The binder covers a largely helical surface of the target, a CbbQ/NirQ/NorQ C-terminal domain-containing protein. Several arginines line this surface, with acidic loop residues to one side and hydrophobic side chains among them.

The target sequence is: MLNEAFLERFPVTFEQEYPSTSIEQKILSKLCSDADFCKRLADWADIIRKTFYDGGIEEIISTRRLVHIVRAYNIFGDKAKAIQVCVNRFDDETKQAFLELYDKVDADFVMPVDETPTV

The starting design is an antibody Fv: VH: QVQLQESGAEVMKPGASVKISCKATGYTFTDYYMEWVKQRPGHGLEWIGEINPENGLTYYNEKFKGKATFTADTSSNTAYMQLSSLTSEDSAVYYCARELESEPYWGQGTTLTVSS VL: DIELTQSPATLSVTPGDSVSLSCRASQSVGMSLHWYQQKSHESPRLLIKYGKKLASGIPSRFSGSGSGTDFTLSINSVETEDFGMYFCQQDDYLTVTFGGGTKLEIK

Predicted starting complex, target first:
């Protein structure tokens, strides 16, 4: 049986599975002057990807979709609306999970009011 | 229930323009990006770009900037791709697809033949 | 642009054989790699999303593995309906790209 101590000697393998958040932040910053929001989005996507890798959620958010969020933000001027428009394509459970994860990386984030059933 | 119905095959002359339609049914049209993909024998699949029907924002593969133009009509739930200045290199099957990242639904394909 | 290189270009097999198809990305795409099947005169059909997750309605003889730059599609005990083209696709970065494809054909 291959033991975990052997695998821990090759940490570069784990880095190859997760794109650098600094690279993503640079991509977003070319399109959006709000550096804090770009950092929050990159951190958010990283947490989602780690949670997906661990089996906690069934979807991820790509760099391409983060670009869509910053473009929407440039139009709406509202972080919550820009994020919600991008996540609308997911089922209600995934959408709520993604919004809750964003709330954890951005202390100033105000959870949007959603029309989800309360039953 | 989700269905994407593309317009019929086209035969065009070099230098002309063509507009391919993709009518969406079975879902909320404005909730999903519409993607466009080109397929030629021997060249595989090429992503042309995408449009967000809710706000009209478009993203083009640099290779297709100036060649393809996307529009969407929310009153008819139809996405359009216009190809301009046609050449023989534009002869291909063109697909619309809903959201290539998730569980995409594909149109049936539109065959374009540009004959000199 | 992220280049996806598929190998081999062609696999000739007998029904019942097990096969593996490779897709290599020029830079890491994380888990944002998907596998499609396309039969003659048909639209592409999603098989595997996010490197490893079966799409809806896909038989369990299909499986995916890998992450980052190296991905594998496996078909355990190929059936006659499985012959056709197989493509990988990435959508992590600013553009979407596809691999050149692997043709699975009857021996």
């Amino acid at each position: 049986m291959l033991n975990e101590a052997f695998l821990e000697r090759f940490p570069v393998t784990f880095e190859q599975e997760y794109p650098s958040t600094s690279i993503e932040q640079k991509i977003l910053s070319k399109l959006c002057s709000d550096a804090d929001f770009c950092k929050r989005l990159a951190d958010w996507a990283d947490i989602i990807r780690k949670t997906f890798y661990d089996g906690g959620i069934e979807e991820i958010i790509s760099t391409r979709r983060l670009v869509h969020i910053v473009r929407a933000y440039n139009i709406f001027g509202d972080k919550a609306k820009a994020i919600q428009v991008c996540v609308n394509r997911f089922d209600d459970e995934t959408k709520q999970a993604f919004l809750e994860l964003y709330d954890k990386v951005d202390a100033d984030f105000v959870m949007p009011v959603d029309e989800t059933p309360t039953v | 229930q989700v269905q994407l119905q593309e317009s019929g095959a086209e035969v065009m002359k070099p230098g002309a323009s063509v507009k391919i339609s993709c009518k969406a049914t079975g879902y909320t049209f404005t909730d999903y990006y519409m993607e466009w993909v080109k397929q030629r024998p021997g060249h595989g699949l090429e992503w042309i770009g995408e449009i967000n029907p809710e706000n009209g924002l478009t993203y083009y593969n640099e290779k297709f900037k100036g060649k393809a133009t996307f529009t969407a009509d929310t009153s008819s739930n139809t996405a359009y791709m216009q190809l301009s200045s046609l050449t023989s290199e534009d002869s291909a099957v063109y697909y619309c697809a809903r959201e290539l990242e998730s569980e995409p639904y594909w149109g049936q394909g539109t065959t374009l033949t540009v004959s000199s | 642009d992220i280049e996806l290189t598929q190998s081999p270009a062609t696999l000739s097999v007998t029904p019942g054989d097990s096969v593996s198809l490779s897709c290599r990305a020029s830079q890491s795409v994380g888990m944002s790699l998907h596998w499609y099947q396309q039969k003659s005169h048909e639209s592409p059909r999603l098989l595997i999303k996010y490197g490893k997750k079966l799409a809806s309605g896909i038989p369990s003889r299909f499986s995916g593995s890998g992450s980052g730059t190296d991905f594998t599609l496996s078909i355990n005990s190929v059936e006659t309906e499985d012959f056709g083209m197989y493509f990988c696709q990435q959508d992590d970065y600013l553009t979407v790209t596809f691999g050149g494809g692997t043709k699975l054909e009857i021996k």

All structures and binding effects described here come from computation, and none has been measured. Binder residues carry H: for the heavy chain or L: for the light chain, while unprefixed residues belong to the target. Numbering runs sequentially along each chain. Each candidate is built from and compared with the current lead, initially the starting design.

What does L:Leu94→Val do in CDR-L3?

Prediction: Affinity is expected to stay about the same. Valine packs against the target's Val67 just as leucine does, so the shorter hydrophobic side chain seems sufficient. Elsewhere, L:Asp91 gains a salt bridge to Arg64 and L:Ser67 loses its hydrogen bond to Glu17. The change is not kept.

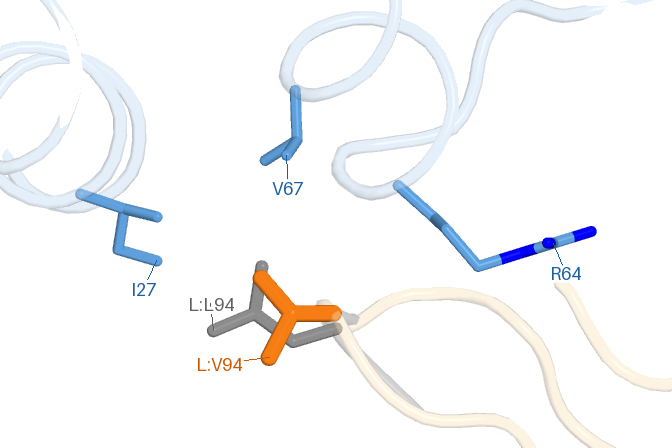
L:Leu94→Val with Arg64 and Val67, showing the old side chain in gray, the new one in orange and target residues in blue. The close-ups each come from a single predicted structure, whose polar contacts are dashed; the text counts only contacts that most of the models share.

How does H:Ser102→Asn, in CDR-H3, affect binding?

Prediction: The predicted effect is neutral. Both small polar residues only graze Glu59 and Arg89, so the amide finds no firm partner. L:Lys53 also stops packing against Glu58. Serine stays.

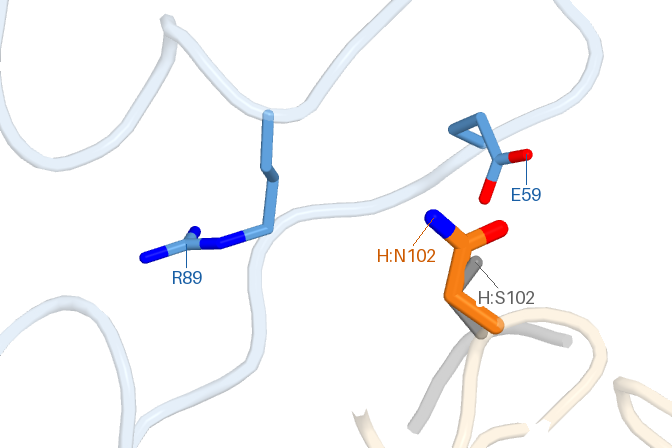
H:Ser102→Asn with Glu59 and Arg89.

What follows from H:Tyr59→Phe in CDR-H2?

Prediction: Computed affinity hardly moves. Tyrosine rests against Arg71, whereas phenylalanine, lacking the hydroxyl, only brushes Arg71 and Val67. Light-chain contacts with Glu58 and Glu17 also lapse, which suggests that none of these is essential. The current lead stands.

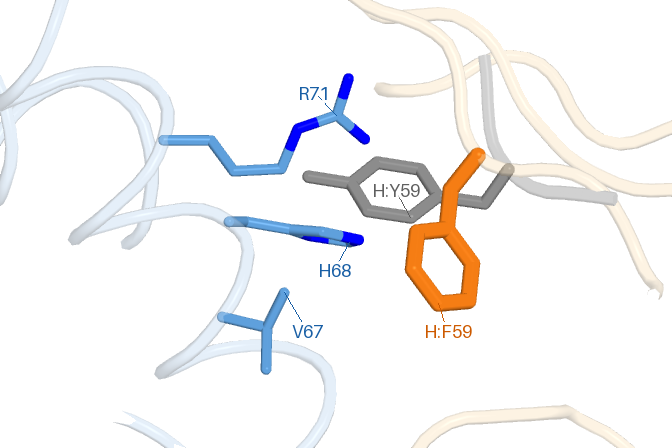
H:Tyr59→Phe with Val67, His68 and Arg71.

What is the effect of L:Lys52→Ser in CDR-L2?

Prediction: The candidate is expected to bind about as well as the current lead. Neither residue makes lasting contact with the target, which probably explains why removing the charge matters so little. Lysine is retained.

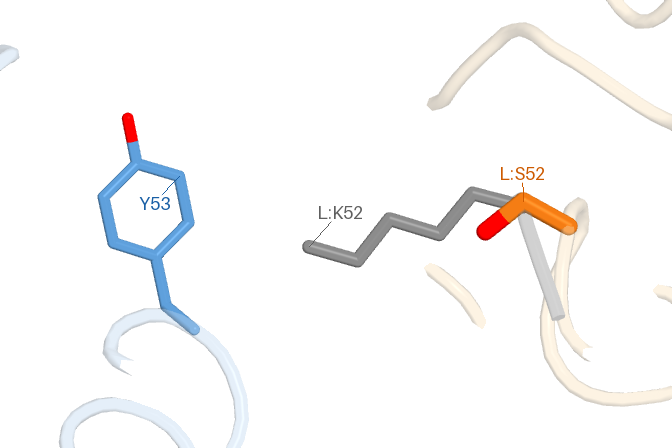
L:Lys52→Ser with the target's Tyr53.

How does H:Tyr32→Gln fare in CDR-H1?

Prediction: No clear shift in affinity is predicted. Glutamine lies against the loop residue Arg89 as tyrosine does, so this contact apparently does not require an aromatic ring. The change is set aside.

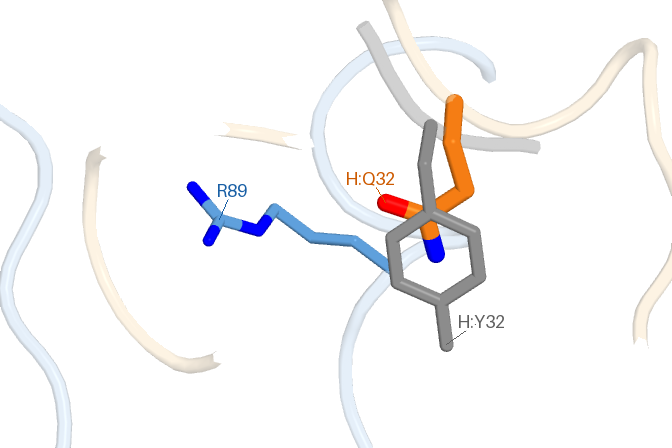
H:Tyr32→Gln with Arg89.

What happens with H:Asn55→Ile in CDR-H2?

Prediction: This change is predicted to boost binding. Asparagine has no lasting contact, while isoleucine packs against Phe76 on a target helix. Covering that ring with a nonpolar side chain is the likely benefit. The salt bridge from L:Asp91 to Arg64 also appears, but it brought no predicted gain alongside L:Leu94→Val. This candidate becomes the current lead.

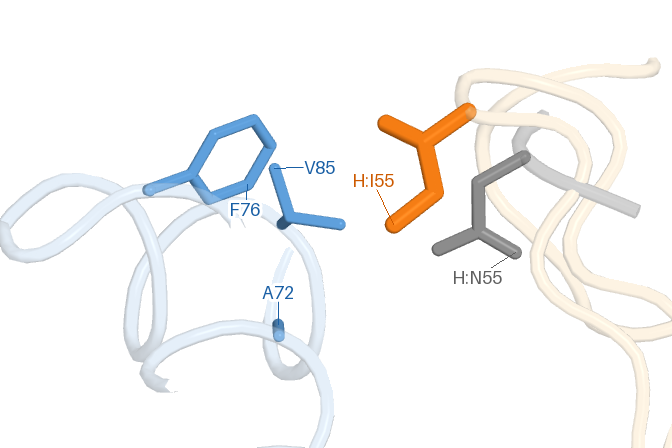
H:Asn55→Ile with Ala72, Phe76 and Val85.

What does H:Glu54→Leu do at the neighboring position?

Prediction: Predicted affinity increases. Glutamate only skims Lys81 and Val85, forming no salt bridge with the lysine. Leucine settles against Val85, plausibly extending the hydrophobic contact made by H:Ile55 and avoiding a charge beside a nonpolar surface. The current lead now carries H:Glu54→Leu + H:Asn55→Ile.

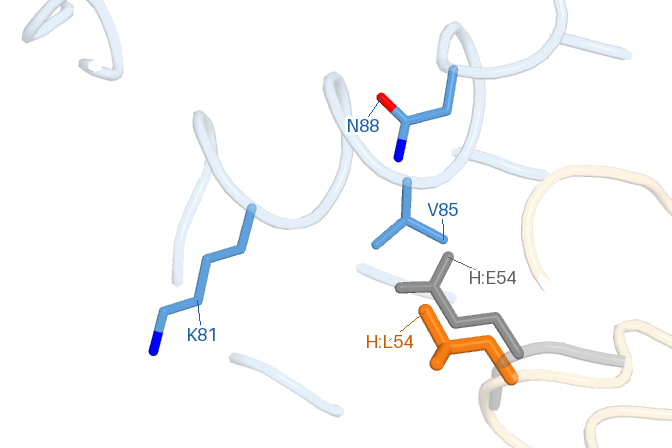
H:Glu54→Leu with Lys81, Val85 and Asn88.

How does L:Ser32→Val, in CDR-L1, compare?

Prediction: The predicted effect is negligible. Serine makes only glancing contact with Ile60 and Ser62, whereas valine packs against Tyr18 and Ser62, and L:Tyr93 gains packing on Val67. However, L:Asp92 loses its hydrogen bonds to Thr63, so gains and losses may cancel. Serine remains.

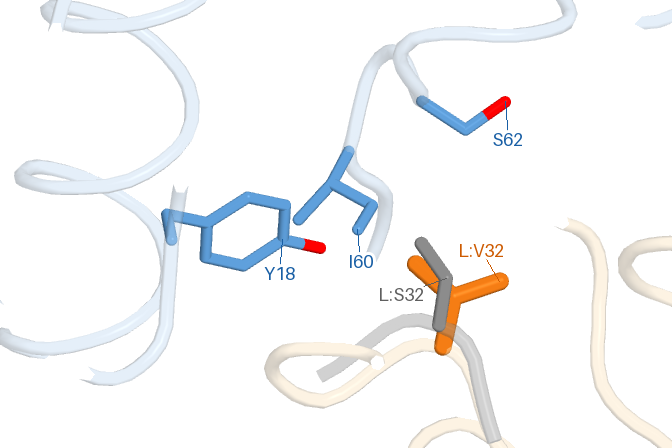
L:Ser32→Val with Tyr18, Ile60 and Ser62.

What comes of L:Lys53→Asn in CDR-L2?

Prediction: Binding is expected to be much the same. Lysine packs against Phe52 and Glu58, forms a salt bridge with Glu58 and hydrogen-bonds to its backbone. The shorter, neutral asparagine hardly reaches either residue. New contacts between L:Ser32 and Tyr18 may compensate, although L:Asp92 and L:Tyr93 each lose a contact. The change is dropped.

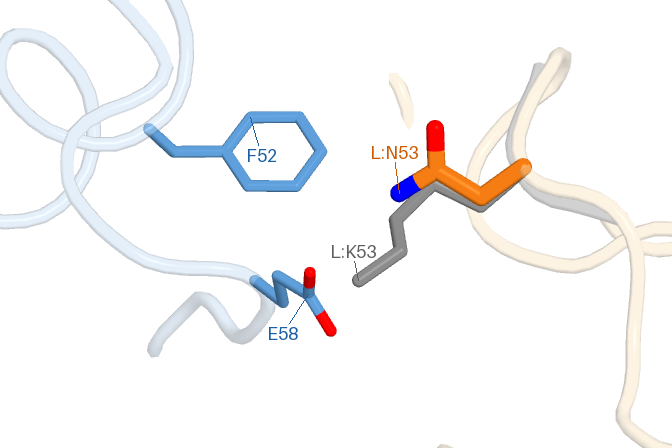
L:Lys53→Asn with Phe52 and Glu58.

What is the result of H:Ile55→Tyr?

Prediction: The candidate is expected to be a weaker binder. In the current lead, isoleucine packs against Ala72 and Phe76. Tyrosine touches both and adds Ile75, so the contacts alone do not explain the loss. Its bulky ring and polar hydroxyl may suit this patch less well than a compact aliphatic group. Isoleucine stays.

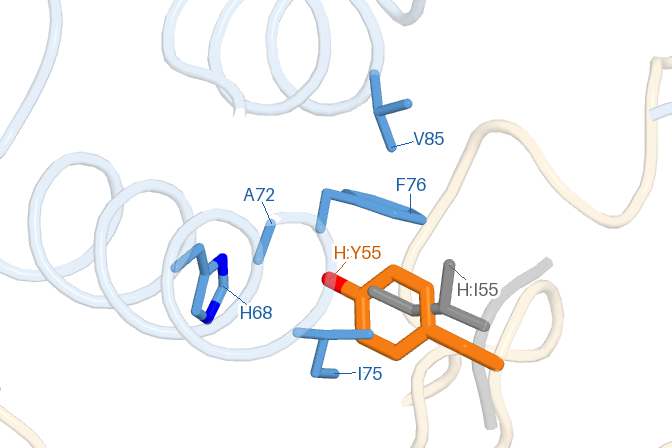
H:Ile55→Tyr with Ala72, Ile75 and Phe76.

How does L:Lys53→Ser affect the interface?

Prediction: Predicted affinity is essentially unchanged. Serine gives up all of lysine's contacts with Glu58 and only grazes Phe52. H:Glu101 also loses its hydrogen bond to Ser62, and L:Met31 its packing on Tyr53. Together with the asparagine result, this suggests that the salt bridge adds little overall. The current lead keeps lysine.

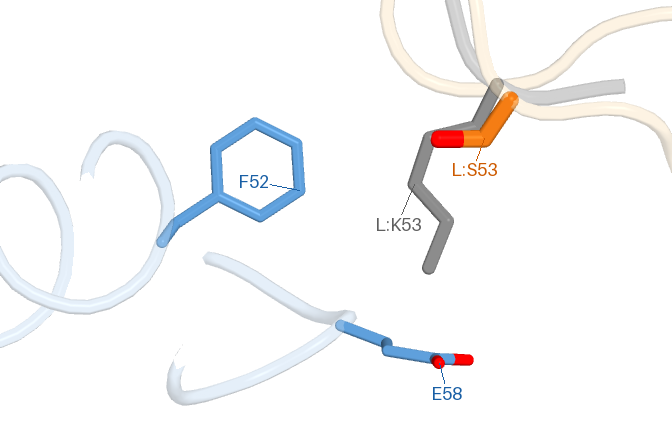
L:Lys53→Ser with Phe52 and Glu58.

What does H:Ile55→Glu do?

Prediction: It is predicted to diminish binding. Glutamate packs against Ile75 but loses Ala72 and Phe76, and its carboxylate gains no salt bridge. Among asparagine, tyrosine, glutamate and isoleucine, the only wholly nonpolar side chain fares best, which fits a hydrophobic patch. H:Ile55 is retained.

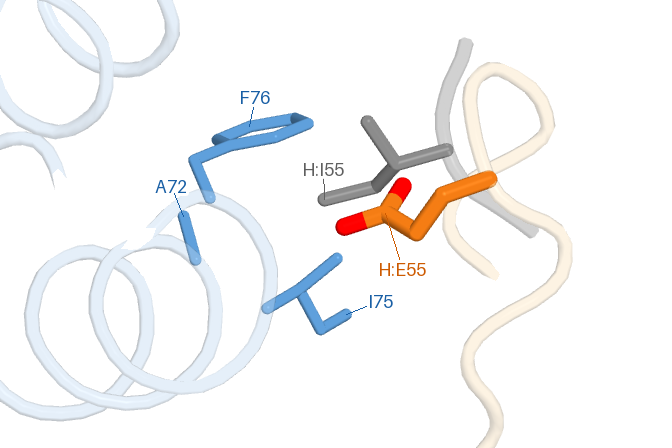
H:Ile55→Glu with Ala72, Ile75 and Phe76.

What is the outcome of H:Glu99→Trp in CDR-H3?

Prediction: The computed effect is roughly neutral. Glutamate forms salt bridges with Arg65 and Arg89, while tryptophan merely brushes Arg89. Neighbors may make up the difference: H:Tyr33 now packs against both arginines, and H:Glu35 moves its salt bridge from Arg64 to Arg65. Hydrogen bonds from H:Tyr32 to the Arg89 backbone and H:Glu101 to Ser62 disappear. The change is not adopted.

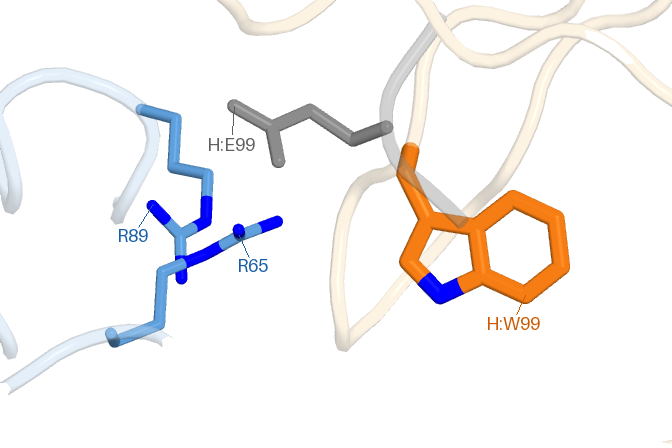
H:Glu99→Trp with Arg65 and Arg89.

How does L:Asp92→Gln play out in CDR-L3?

Prediction: The predicted effect is positive. Aspartate hydrogen-bonds to the side chain and backbone of Thr63 and to the backbone of Arg64. Glutamine preserves those bonds and also packs against Tyr18 and Thr63, probably because it is longer and uncharged. Nearby, L:Ser32 gains a hydrogen bond to Tyr18 and H:Glu101 a salt bridge to Arg64, while H:Tyr32 and L:Tyr93 each lose a contact. The change joins H:Leu54 and H:Ile55 in the current lead.

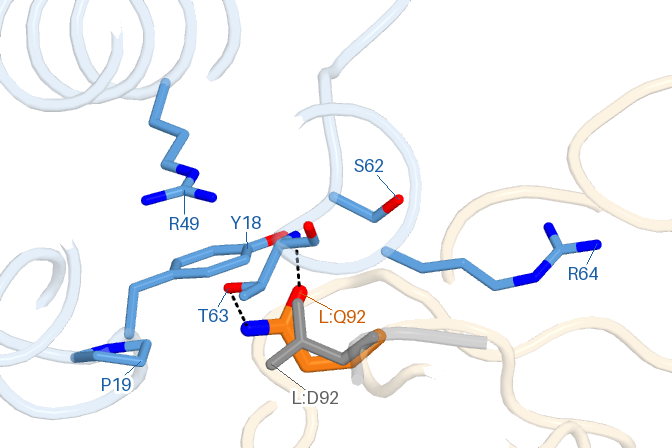
L:Asp92→Gln with Tyr18, Thr63 and Arg64.

What follows from L:Gln92→His?

Prediction: Predicted affinity decreases. Histidine keeps the packing on Tyr18 and the backbone bond to Arg64, but loses every contact with Thr63. L:Ser32 also lets go of Tyr18, though H:Tyr32 regains its bond to the Arg89 backbone. The rigid ring seems unable to combine packing and hydrogen bonding as the flexible amide does. Glutamine stays.

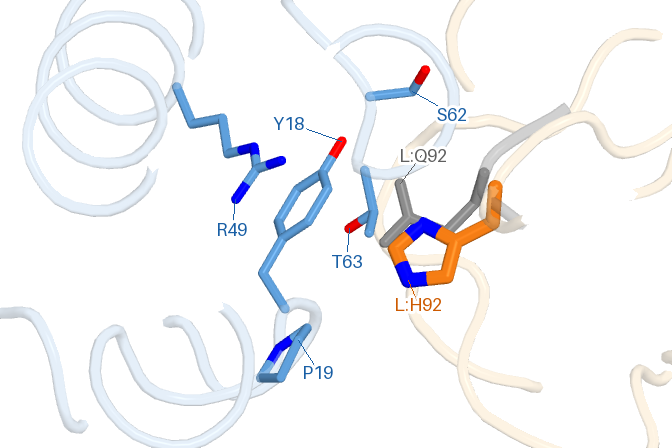
L:Gln92→His with Tyr18, Ser62 and Thr63.

What happens with H:Glu99→Asp?

Prediction: The candidate is expected to match the current lead. Although shorter, aspartate maintains the salt bridges to Arg65 and Arg89 and the packing on Arg89, so either acid appears to reach. H:Tyr32 gains a hydrogen bond to the Arg89 backbone. Glutamate is kept.

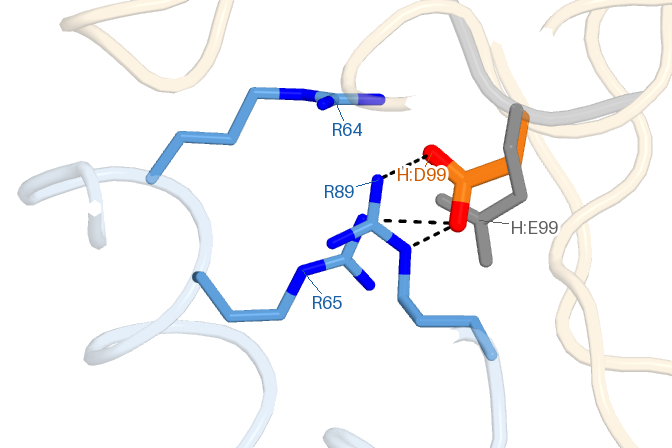
H:Glu99→Asp with Arg64, Arg65 and Arg89.

The best design overall carries H:Glu54→Leu + H:Asn55→Ile + L:Asp92→Gln. It is expected to be a far stronger binder than the starting design, and its interface is modelled with confidence.

Its sequence is: VH: QVQLQESGAEVMKPGASVKISCKATGYTFTDYYMEWVKQRPGHGLEWIGEINPLIGLTYYNEKFKGKATFTADTSSNTAYMQLSSLTSEDSAVYYCARELESEPYWGQGTTLTVSS VL: DIELTQSPATLSVTPGDSVSLSCRASQSVGMSLHWYQQKSHESPRLLIKYGKKLASGIPSRFSGSGSGTDFTLSINSVETEDFGMYFCQQDQYLTVTFGGGTKLEIK

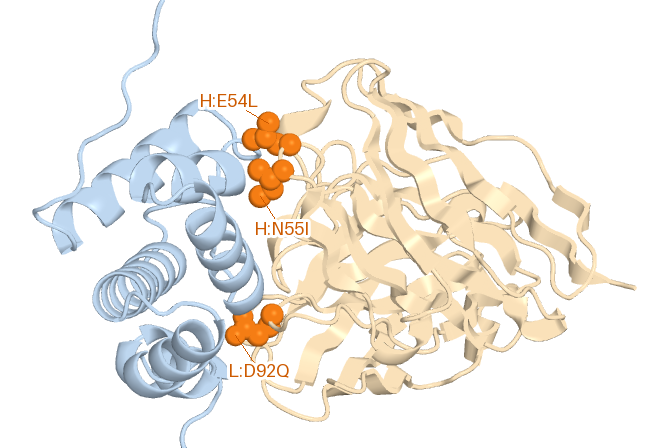
The whole final complex, with the target in pale blue, the binder in pale orange and side chains that differ from the start as orange spheres.

For this target, the predictions favor aliphatic side chains over the helical patch of Ala72, Phe76 and Val85, with leucine at H:54 and isoleucine at H:55. At L:92 they favor glutamine, which packs against Tyr18 while hydrogen-bonding to Thr63 and the Arg64 backbone.

In the final model, the acids H:Glu35, H:Glu50, H:Glu99 and H:Glu101 pair with the cluster of Arg64, Arg65 and Arg89. H:Tyr33 covers His68, H:Leu57 covers Arg71 and Ile75, and L:Tyr50 and L:Lys49 engage the loop around Glu59. Of these binder residues only H:Glu99 is varied, and it tolerates both aspartate and tryptophan, so the need for each is unproven. The substitutions tried at H:32, H:59, H:102, L:32, L:52, L:53 and L:94 make little predicted difference.

The predictions argue against glutamate at H:54, against asparagine, glutamate or tyrosine at H:55, and against aspartate or histidine at L:92. They favor well-fitted nonpolar packing that leaves existing hydrogen bonds intact, since touching more of the target does not by itself raise predicted affinity.